Designing a minibinder for a Methylobacterium PIN domain

A binding site that mixes oily and charged surfaces asks for two kinds of chemistry at once. Nonpolar side chains have to fit closely enough to displace water, while polar groups that lose their water need new partners. The target here, a PIN domain-containing protein from Methylobacterium, poses this problem with a largely hydrophobic patch on its helices, bordered by loops carrying aspartate and arginine.

The target sequence is: MIGIDTNVLLRYALDDDTGQSPRAETLLESQDRSAEPAFVNLVVLIEFVWTLTRQDGFRKADVIAMLDALLASRVIMLADRSAVAAAVEAWRTGKAGFQDYLIGCLNQERGLRTTFTFDAVAAKHPSFSPMPA

The starting binder, 94 residues long, is: MKEELKEKLKEALEKLKKGSGDDSPDLLPVFFKLIIALAKLKNEDATEEDYKEAIRLVDKAIEKIEEALEKGEIDSKTVEEIMELIRKLMKRIQ

Structure prediction before any mutation:
């Protein structure tokens, strides 16, 4: 099994570089043919989402659609896939950042009682509690 | 025409979701391109002629998706053809 970094994932997803994007496409097509996915860790995923949310013309709904596509893919294996899926569902209607929901969902799946936060918006999600006074 | 193109791109996305099966190639790259096309369409203006050509191209893409769904699978060659149609479409609405 191979891994890919953020730039490989971005070139593949955005198809925005005439030299590098076809090479990323060829790599992932070879993974599809061999039925062996490429691994994307949480650092890559968070950086990918952050970069897309700063892309001109991209709204939150567009980034969520791309995450939905990643979750449905056989050529990409996401680290902590169930927590990532739960974080995407929370982000769909929530107003905190995607990384906040990912923190809460990762900790919840680990069986933690709660995650404390100073972020009043994130604290609305059941995986978080506001900091004590 | 912008609204018509937008609706056709959404139609293509929905039909592709139905085509995701164990025996077909992974459709991630086609999903990404359609999502990007929709995002660009919201922020760009194009000529009436460019919209007409873009609509013709997405209609051809939808036709290929429908044809593949009738056969029960989308093969790699069909994915490549759809990808090329969407690339041409994106150049028109750039």
């Amino acid at each position: 099994m191979i891994g890919i970094d953020t730039n490989v994932l971005l070139r593949y997803a955005l198809d925005d570089d005439t030299g590098q994007s076809p090479r990323a496409e060829t790599l992932l097509e070879s993974q599809d043919r061999s039925a062996e996915p490429a691994f994307v860790n949480l650092v890559v995923l968070i950086e990918f989402v952050w970069t897309l949310t700063r892309q001109d013309g991209f709204r939150k709904a567009d980034v969520i659609a791309m995450l939905d596509a990643l979750l449905a893919s056989r050529v990409i294996m996401l680290a902590d896939r169930s927590a990532v899926a739960a974080a995407v569902e929370a982000w769909r209607t929530g107003k905190a950042g995607f990384q906040d929901y990912l923190i809460g969902c990762l900790n919840q799946e680990r069986g933690l009682r709660t995650t404390f936060t100073f972020d009043a918006v994130a604290a609305k999600h059941p995986s978080f509690s506001p900091m004590p006074a | 025409m912008k609204e018509e193109l937008k609706e056709k791109l959404k139609e293509a996305l929905e039909k592709l979701k139905k085509g995701s099966g164990d025996d077909s190639p992974d459709l991630l790259p086609v999903f990404f391109k359609l999502i990007i096309a929709l995002a660009k369409l919201k922020n760009e203006d194009a000529t009436e002629e460019d919209y007409k050509e873009a609509i013709r191209l997405v209609d051809k893409a939808i036709e290929k998706i429908e044809e593949a769904l009738e056969k029960g699978e989308i093969d790699s060659k069909t994915v490549e053809e759809i990808m090329e149609l969407i690339r041409k479409l994106m150049k028109r609405i750039q």

The binder lays its second helix across the patch, using L28, P29, F31, F32, I35, I36 and A39. The loop before that helix hydrogen bonds to the target around S73 and R74, and the loop after it reaches target G57 and D62. Each variant below is a mutation of the template, meaning the best binder so far. All structures and all shifts in binding described here come from computation, not from experiment.

The first variant, D22->Y, is predicted to bind more weakly. Aspartate and tyrosine both only graze target R74 from this loop position. Farther away, binder K42 loses its salt bridge to target D62 and binder N43 its hydrogen bond to target G57, but the local contacts offer no clear explanation.

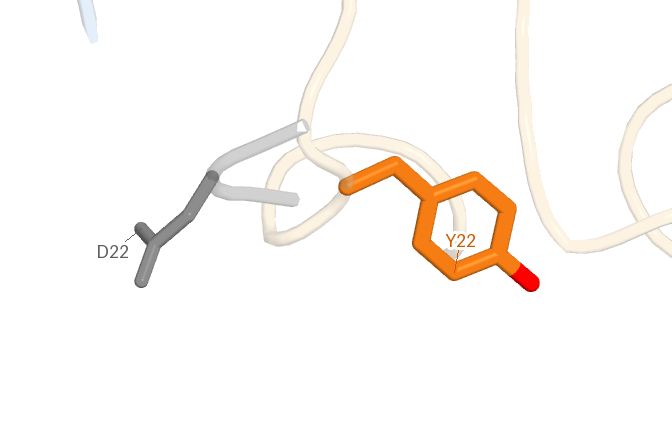
D22->Y is shown with the old binder overlaid on the new pose, the old side chain gray and the new one orange; target residues, blue in these close-ups, are too distant to appear here. In every panel, a dashed line is a polar contact in that particular model; only those that persist from model to model count as bonds in the text.

N43->K, in the loop after helix 2, leaves predicted binding about the same. The asparagine rests against target G57 and hydrogen bonds to its backbone, whereas the lysine finds no lasting partner. That bond seems to be worth little, perhaps because water can take its place at the edge of the interface.

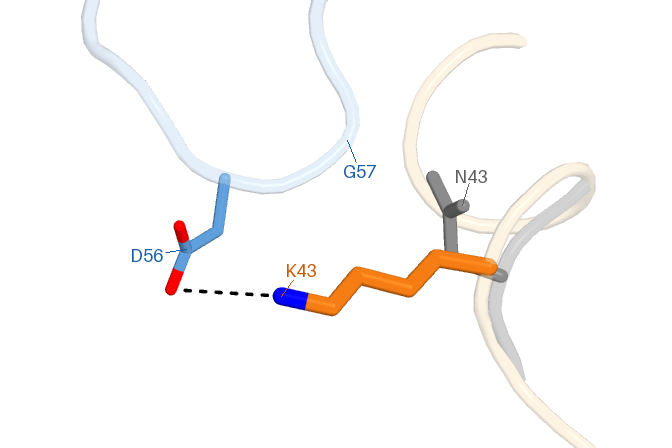
N43->K is shown beside target D56 and G57.

Little change in affinity is expected from D26->S, just ahead of helix 2. The aspartate hydrogen bonds to target S73 and the backbone of R74, lies against S73 and V75, and uses its own backbone to bond to target D32. Serine keeps only the D32 bond and the V75 contact, which suggests that a small polar residue can do enough here. Binder S24, K42 and N43 also give up polar contacts at no apparent net cost.

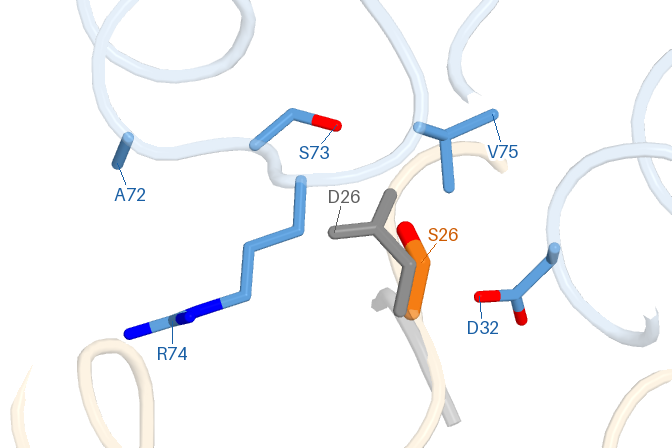
D26->S is shown with target D32, A72, S73, R74 and V75.

Adding a hydroxyl on helix 2, with F32->Y, is predicted to impair binding. The phenylalanine sits among target Y12, A13, M66, A69 and L70, in the heart of the hydrophobic patch. Tyrosine gains a hydrogen bond to the backbone of M66 but loses touch with L70. The new bond probably fails to repay the cost of stripping water from the hydroxyl and disturbing the fit of the ring.

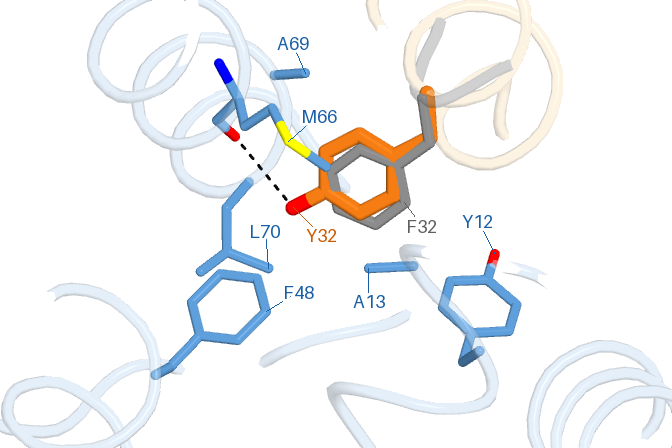
F32->Y is shown among target Y12, A13, F48, M66, A69 and L70.

One position along, K33->H makes no appreciable predicted difference. Lysine forms a salt bridge with target D15, and histidine stays against the same residue with a hydrogen bond. This aspartate apparently accepts either kind of polar partner.

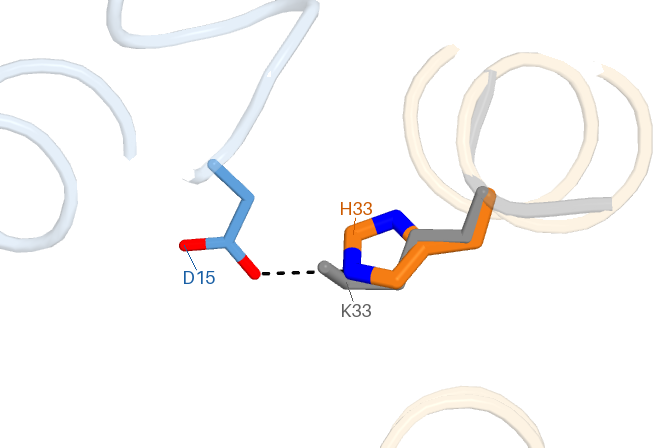
K33->H is shown next to target D15.

I36->V is predicted to bind more tightly. Both side chains reach from helix 2 to target L14, and the only change elsewhere is that binder N43 releases the backbone of target G57, so no new contact accounts for the result. Valine is branched like isoleucine but one carbon smaller, and may let the helix settle more comfortably. This variant becomes the template.

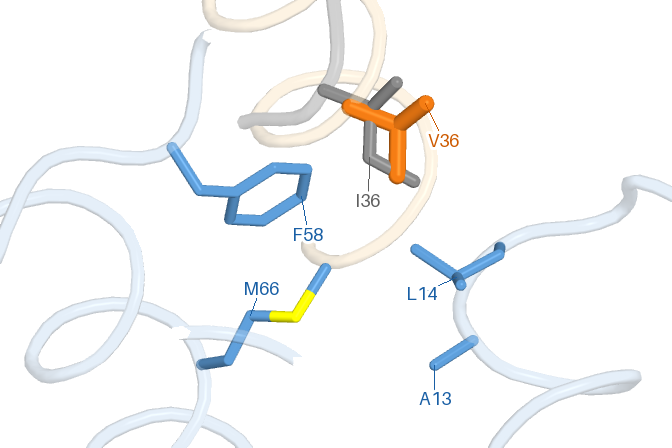
I36->V is shown with target A13, L14, F58 and M66.

On the new template, N43->H is expected to leave affinity essentially unchanged. The asparagine now has no persistent contact, and histidine restores both the packing and the hydrogen bond at target G57. Binder K42 meanwhile comes near target R59, another positive charge. These effects may cancel, or both may be minor.

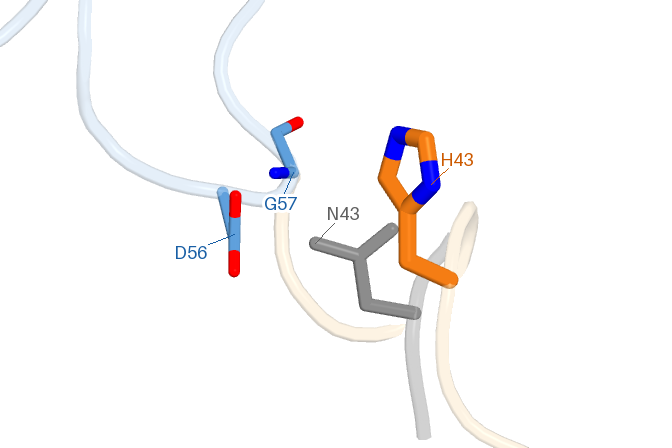
N43->H is shown beside target D56 and G57.

V30->Y brings a predicted loss. Although the position is on helix 2, neither residue holds a contact with the target, so the effect looks indirect. Binder K6 gains a salt bridge to target D62, and binder L13 meets target A65 and A69, while binder D26 loses contacts with target D32 and S73 and binder L28 leaves target L70. The bulky ring may alter how the binder's helices sit together and hence how they dock.

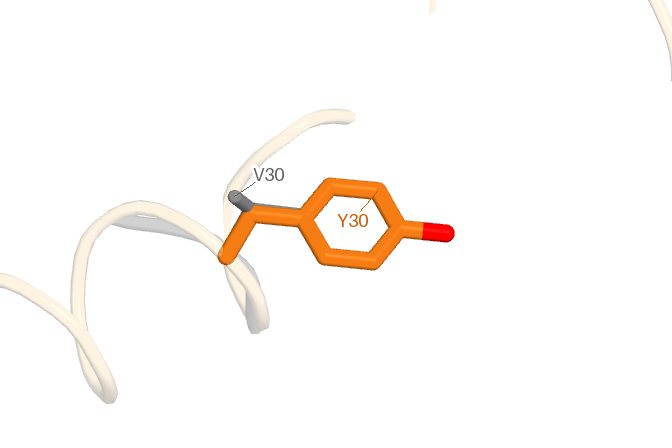
V30->Y is shown with no target residue near enough to draw.

L28->E, near the start of helix 2, is expected to reduce affinity. Leucine nestles against target Y12, A69, L70 and S73. Glutamate hydrogen bonds to Y12 and S73 but abandons the nonpolar A69 and L70, and the preceding binder loop loses backbone bonds to target R74 and D32. As at binder position 32, trading hydrophobic contact for hydrogen bonding looks like a poor exchange, especially if a charge ends up partly buried.

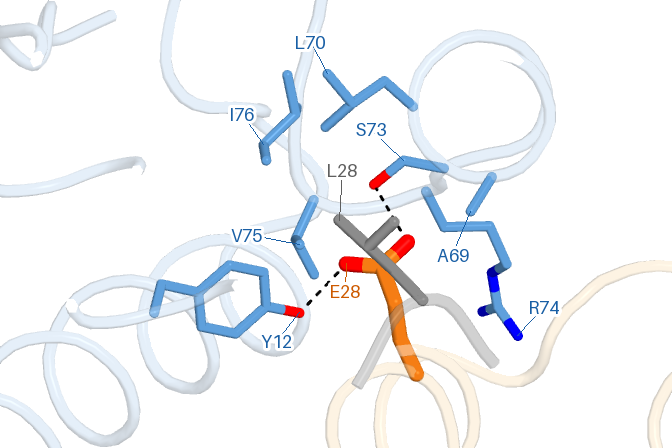
L28->E is shown with target Y12, A69, L70 and S73 through I76.

Even the conservative I35->L is predicted to weaken binding. From helix 2, isoleucine touches target D62, A65 and M66, while leucine keeps only A65 and M66. Binder K33 engages target D15 more fully, but binder G21 and D26 lose backbone hydrogen bonds and L28 slips off target L70. Since these side chains are isomers, the likely cause is shape: moving the branch point changes the surface that the helix presents.

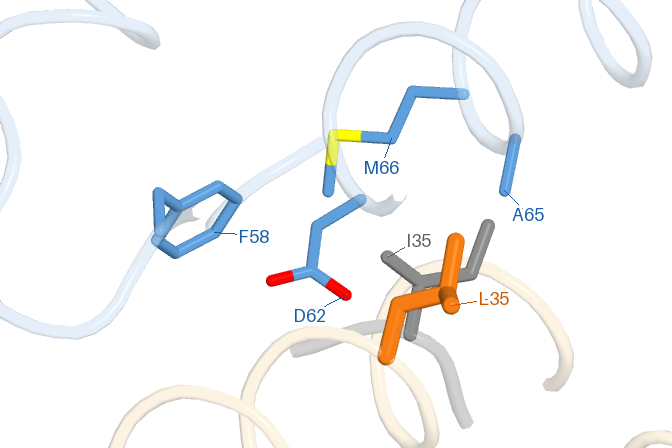
I35->L is shown with target F58, D62, A65 and M66.

A large predicted loss follows from A39->L. Alanine, toward the end of helix 2, fits against target F58 and D62. Leucine retains only F58, and binder I35 also parts from target D62. When a larger residue touches less of the target, a reasonable inference is that it lacks room and props the surfaces apart.

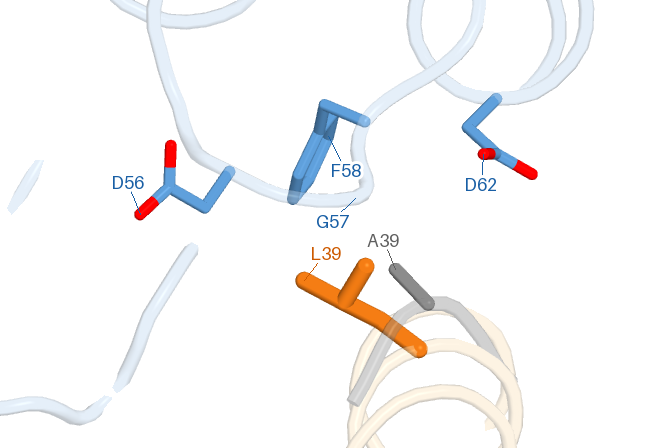
A39->L is shown with target D56, G57, F58 and D62.

Back in the loop before helix 2, D26->I is predicted to bind more weakly. The aspartate's hydrogen bonds to target D32, S73 and R74 disappear, leaving an isoleucine that merely brushes D32. Binder P25 now leans on target R74, but the backbone bonds from binder G21 and S24 to that arginine are gone. A branched nonpolar residue seems to reshape the loop.

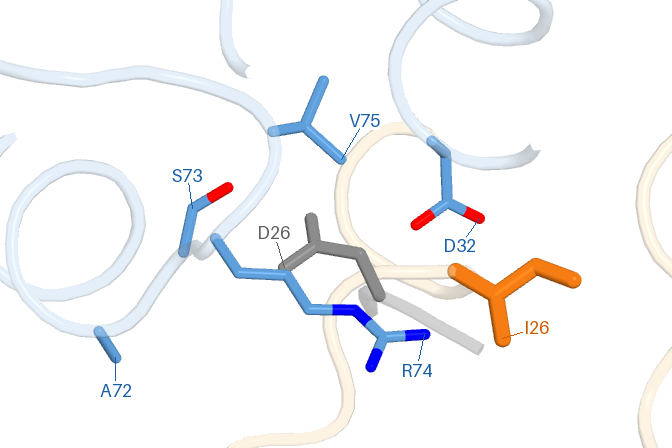
D26->I is shown with target D32, A72, S73, R74 and V75.

The smaller substitution D26->A is also expected to impair binding. Alanine makes only glancing contact with target D32, binder G21 and S24 again let go of target R74, and, as with isoleucine, binder L28 loses target L70. Bulk alone therefore cannot be the explanation. Serine was tolerated, although on the earlier template, so a small polar side chain may help hold this loop in position.

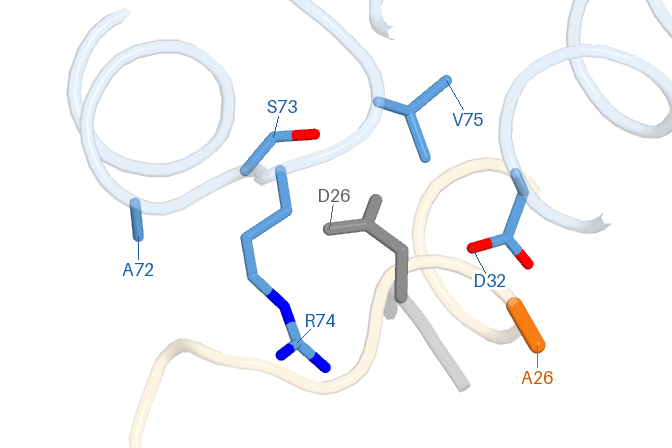
D26->A is shown with target D32 and A72 through V75.

Reversing a charge after helix 2, with K42->D, has little predicted effect. In this template the lysine has no stable partner, whereas aspartate touches target G57 and forms a salt bridge with target R59. Other polar contacts shift too: binder R56 gains a salt bridge to target D15, binder R87 loses its bridge to target E25, and the D26 backbone bond to target D32 breaks. Gains and losses may balance, so an attractive new ion pair need not improve the whole interface.

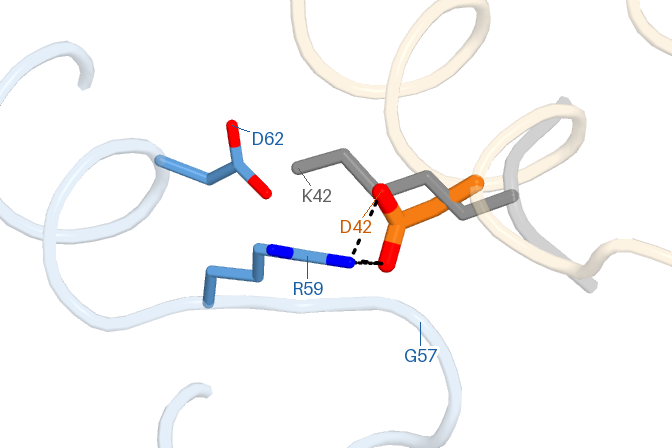
K42->D is shown with target G57, R59 and D62.

E80->W, on helix 4, is predicted to bind about as well as the template. The glutamate lay near the similarly charged target E29 in the starting design, but here neither it nor tryptophan engages the target consistently. A large hydrophobic ring presumably adds little without a surface to cover.

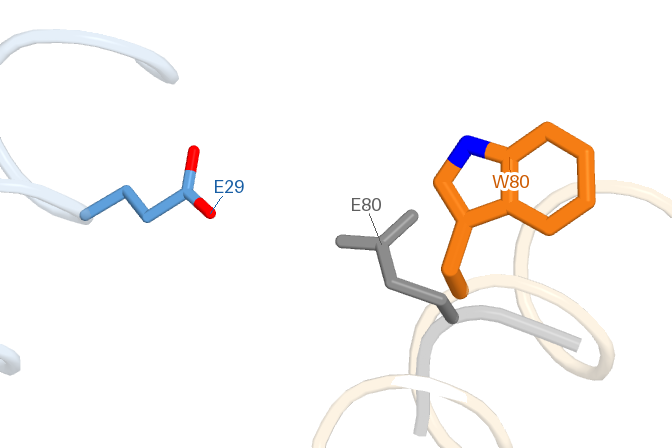
E80->W is shown with target E29.

D23->T is expected to enhance affinity. The aspartate, in the loop before helix 2, has no regular contact, and threonine only skims target R74. The clearer change is at binder L28, which now also reaches target V75. Threonine may favor a loop shape that seats the leucine better, though the contacts do not establish this. The mutation joins V36 in the template.

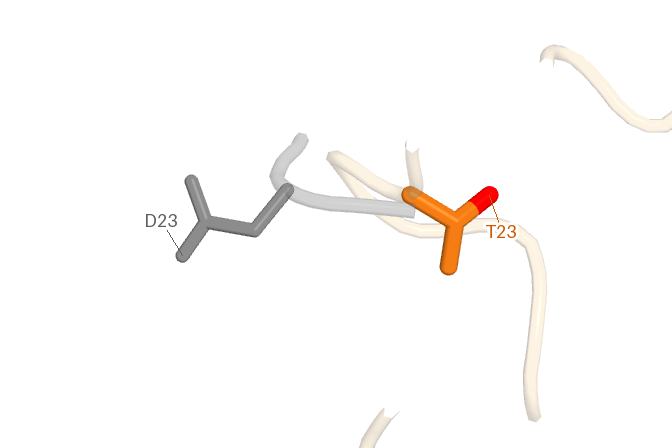
D23->T is shown with no target residue within drawing distance.

Repeated beside the new threonine, D22->Y again gives a predicted loss. The aspartate lightly touches target R74, and tyrosine makes no sustained contact. The contacts explain little, but the same outcome on both templates suggests that aspartate supports the loop's shape or offers a loose attraction to the arginine.

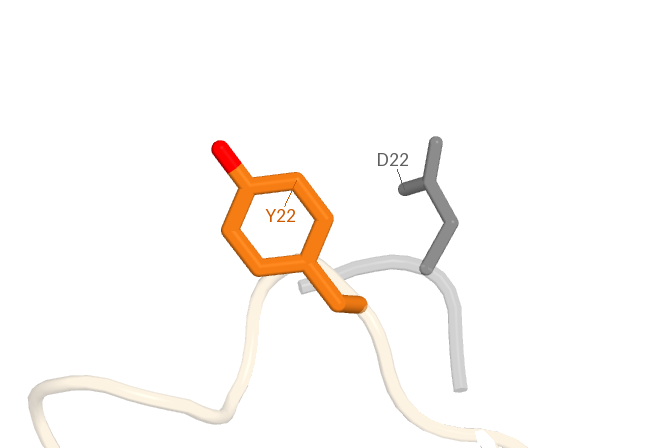
D22->Y is shown with the old binder superimposed on the new pose and no target residue close enough to include.

The best design overall is D23->T/I36->V, which is predicted to bind far more tightly than the starting binder and has a confidently modelled interface.

Its sequence is: MKEELKEKLKEALEKLKKGSGDTSPDLLPVFFKLIVALAKLKNEDATEEDYKEAIRLVDKAIEKIEEALEKGEIDSKTVEEIMELIRKLMKRIQ

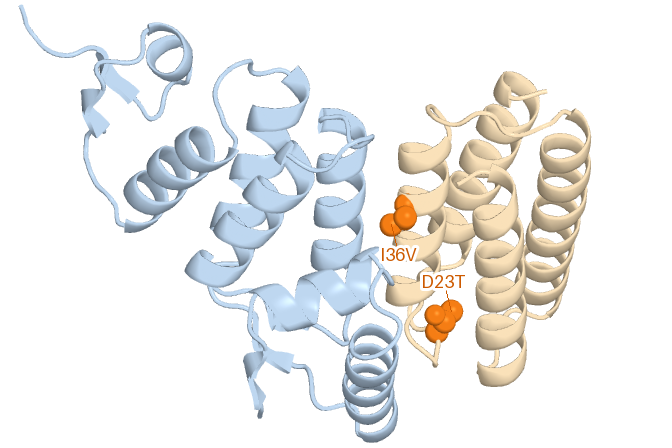
The whole final complex is shown with the target pale blue, the binder pale orange and the side chains from D23->T/I36->V as orange spheres.

For this target, the predictions favor a closely fitted hydrophobic face on binder helix 2. Leucine at 28 and phenylalanine at 32 cover the patch around target Y12 and L70, supported by binder P29 and F31. Farther along, shape and size appear decisive: isoleucine is preferred to leucine at 35, valine to isoleucine at 36, and alanine strongly to leucine at 39, opposite target F58.

Around that face, the predictions favor a small polar residue at binder position 26, aspartate or serine, along with aspartate at 22 and threonine at 23. Target D15 accepts lysine or histidine at binder position 33, and binder R87, which was never varied, pairs with target D15 and E25. Binder positions 42, 43 and 80 tolerate the substitutions tried. The changes to avoid are polar groups at 28 or 32, nonpolar residues at 26, tyrosine at 22 or 30, and above all extra bulk at 39.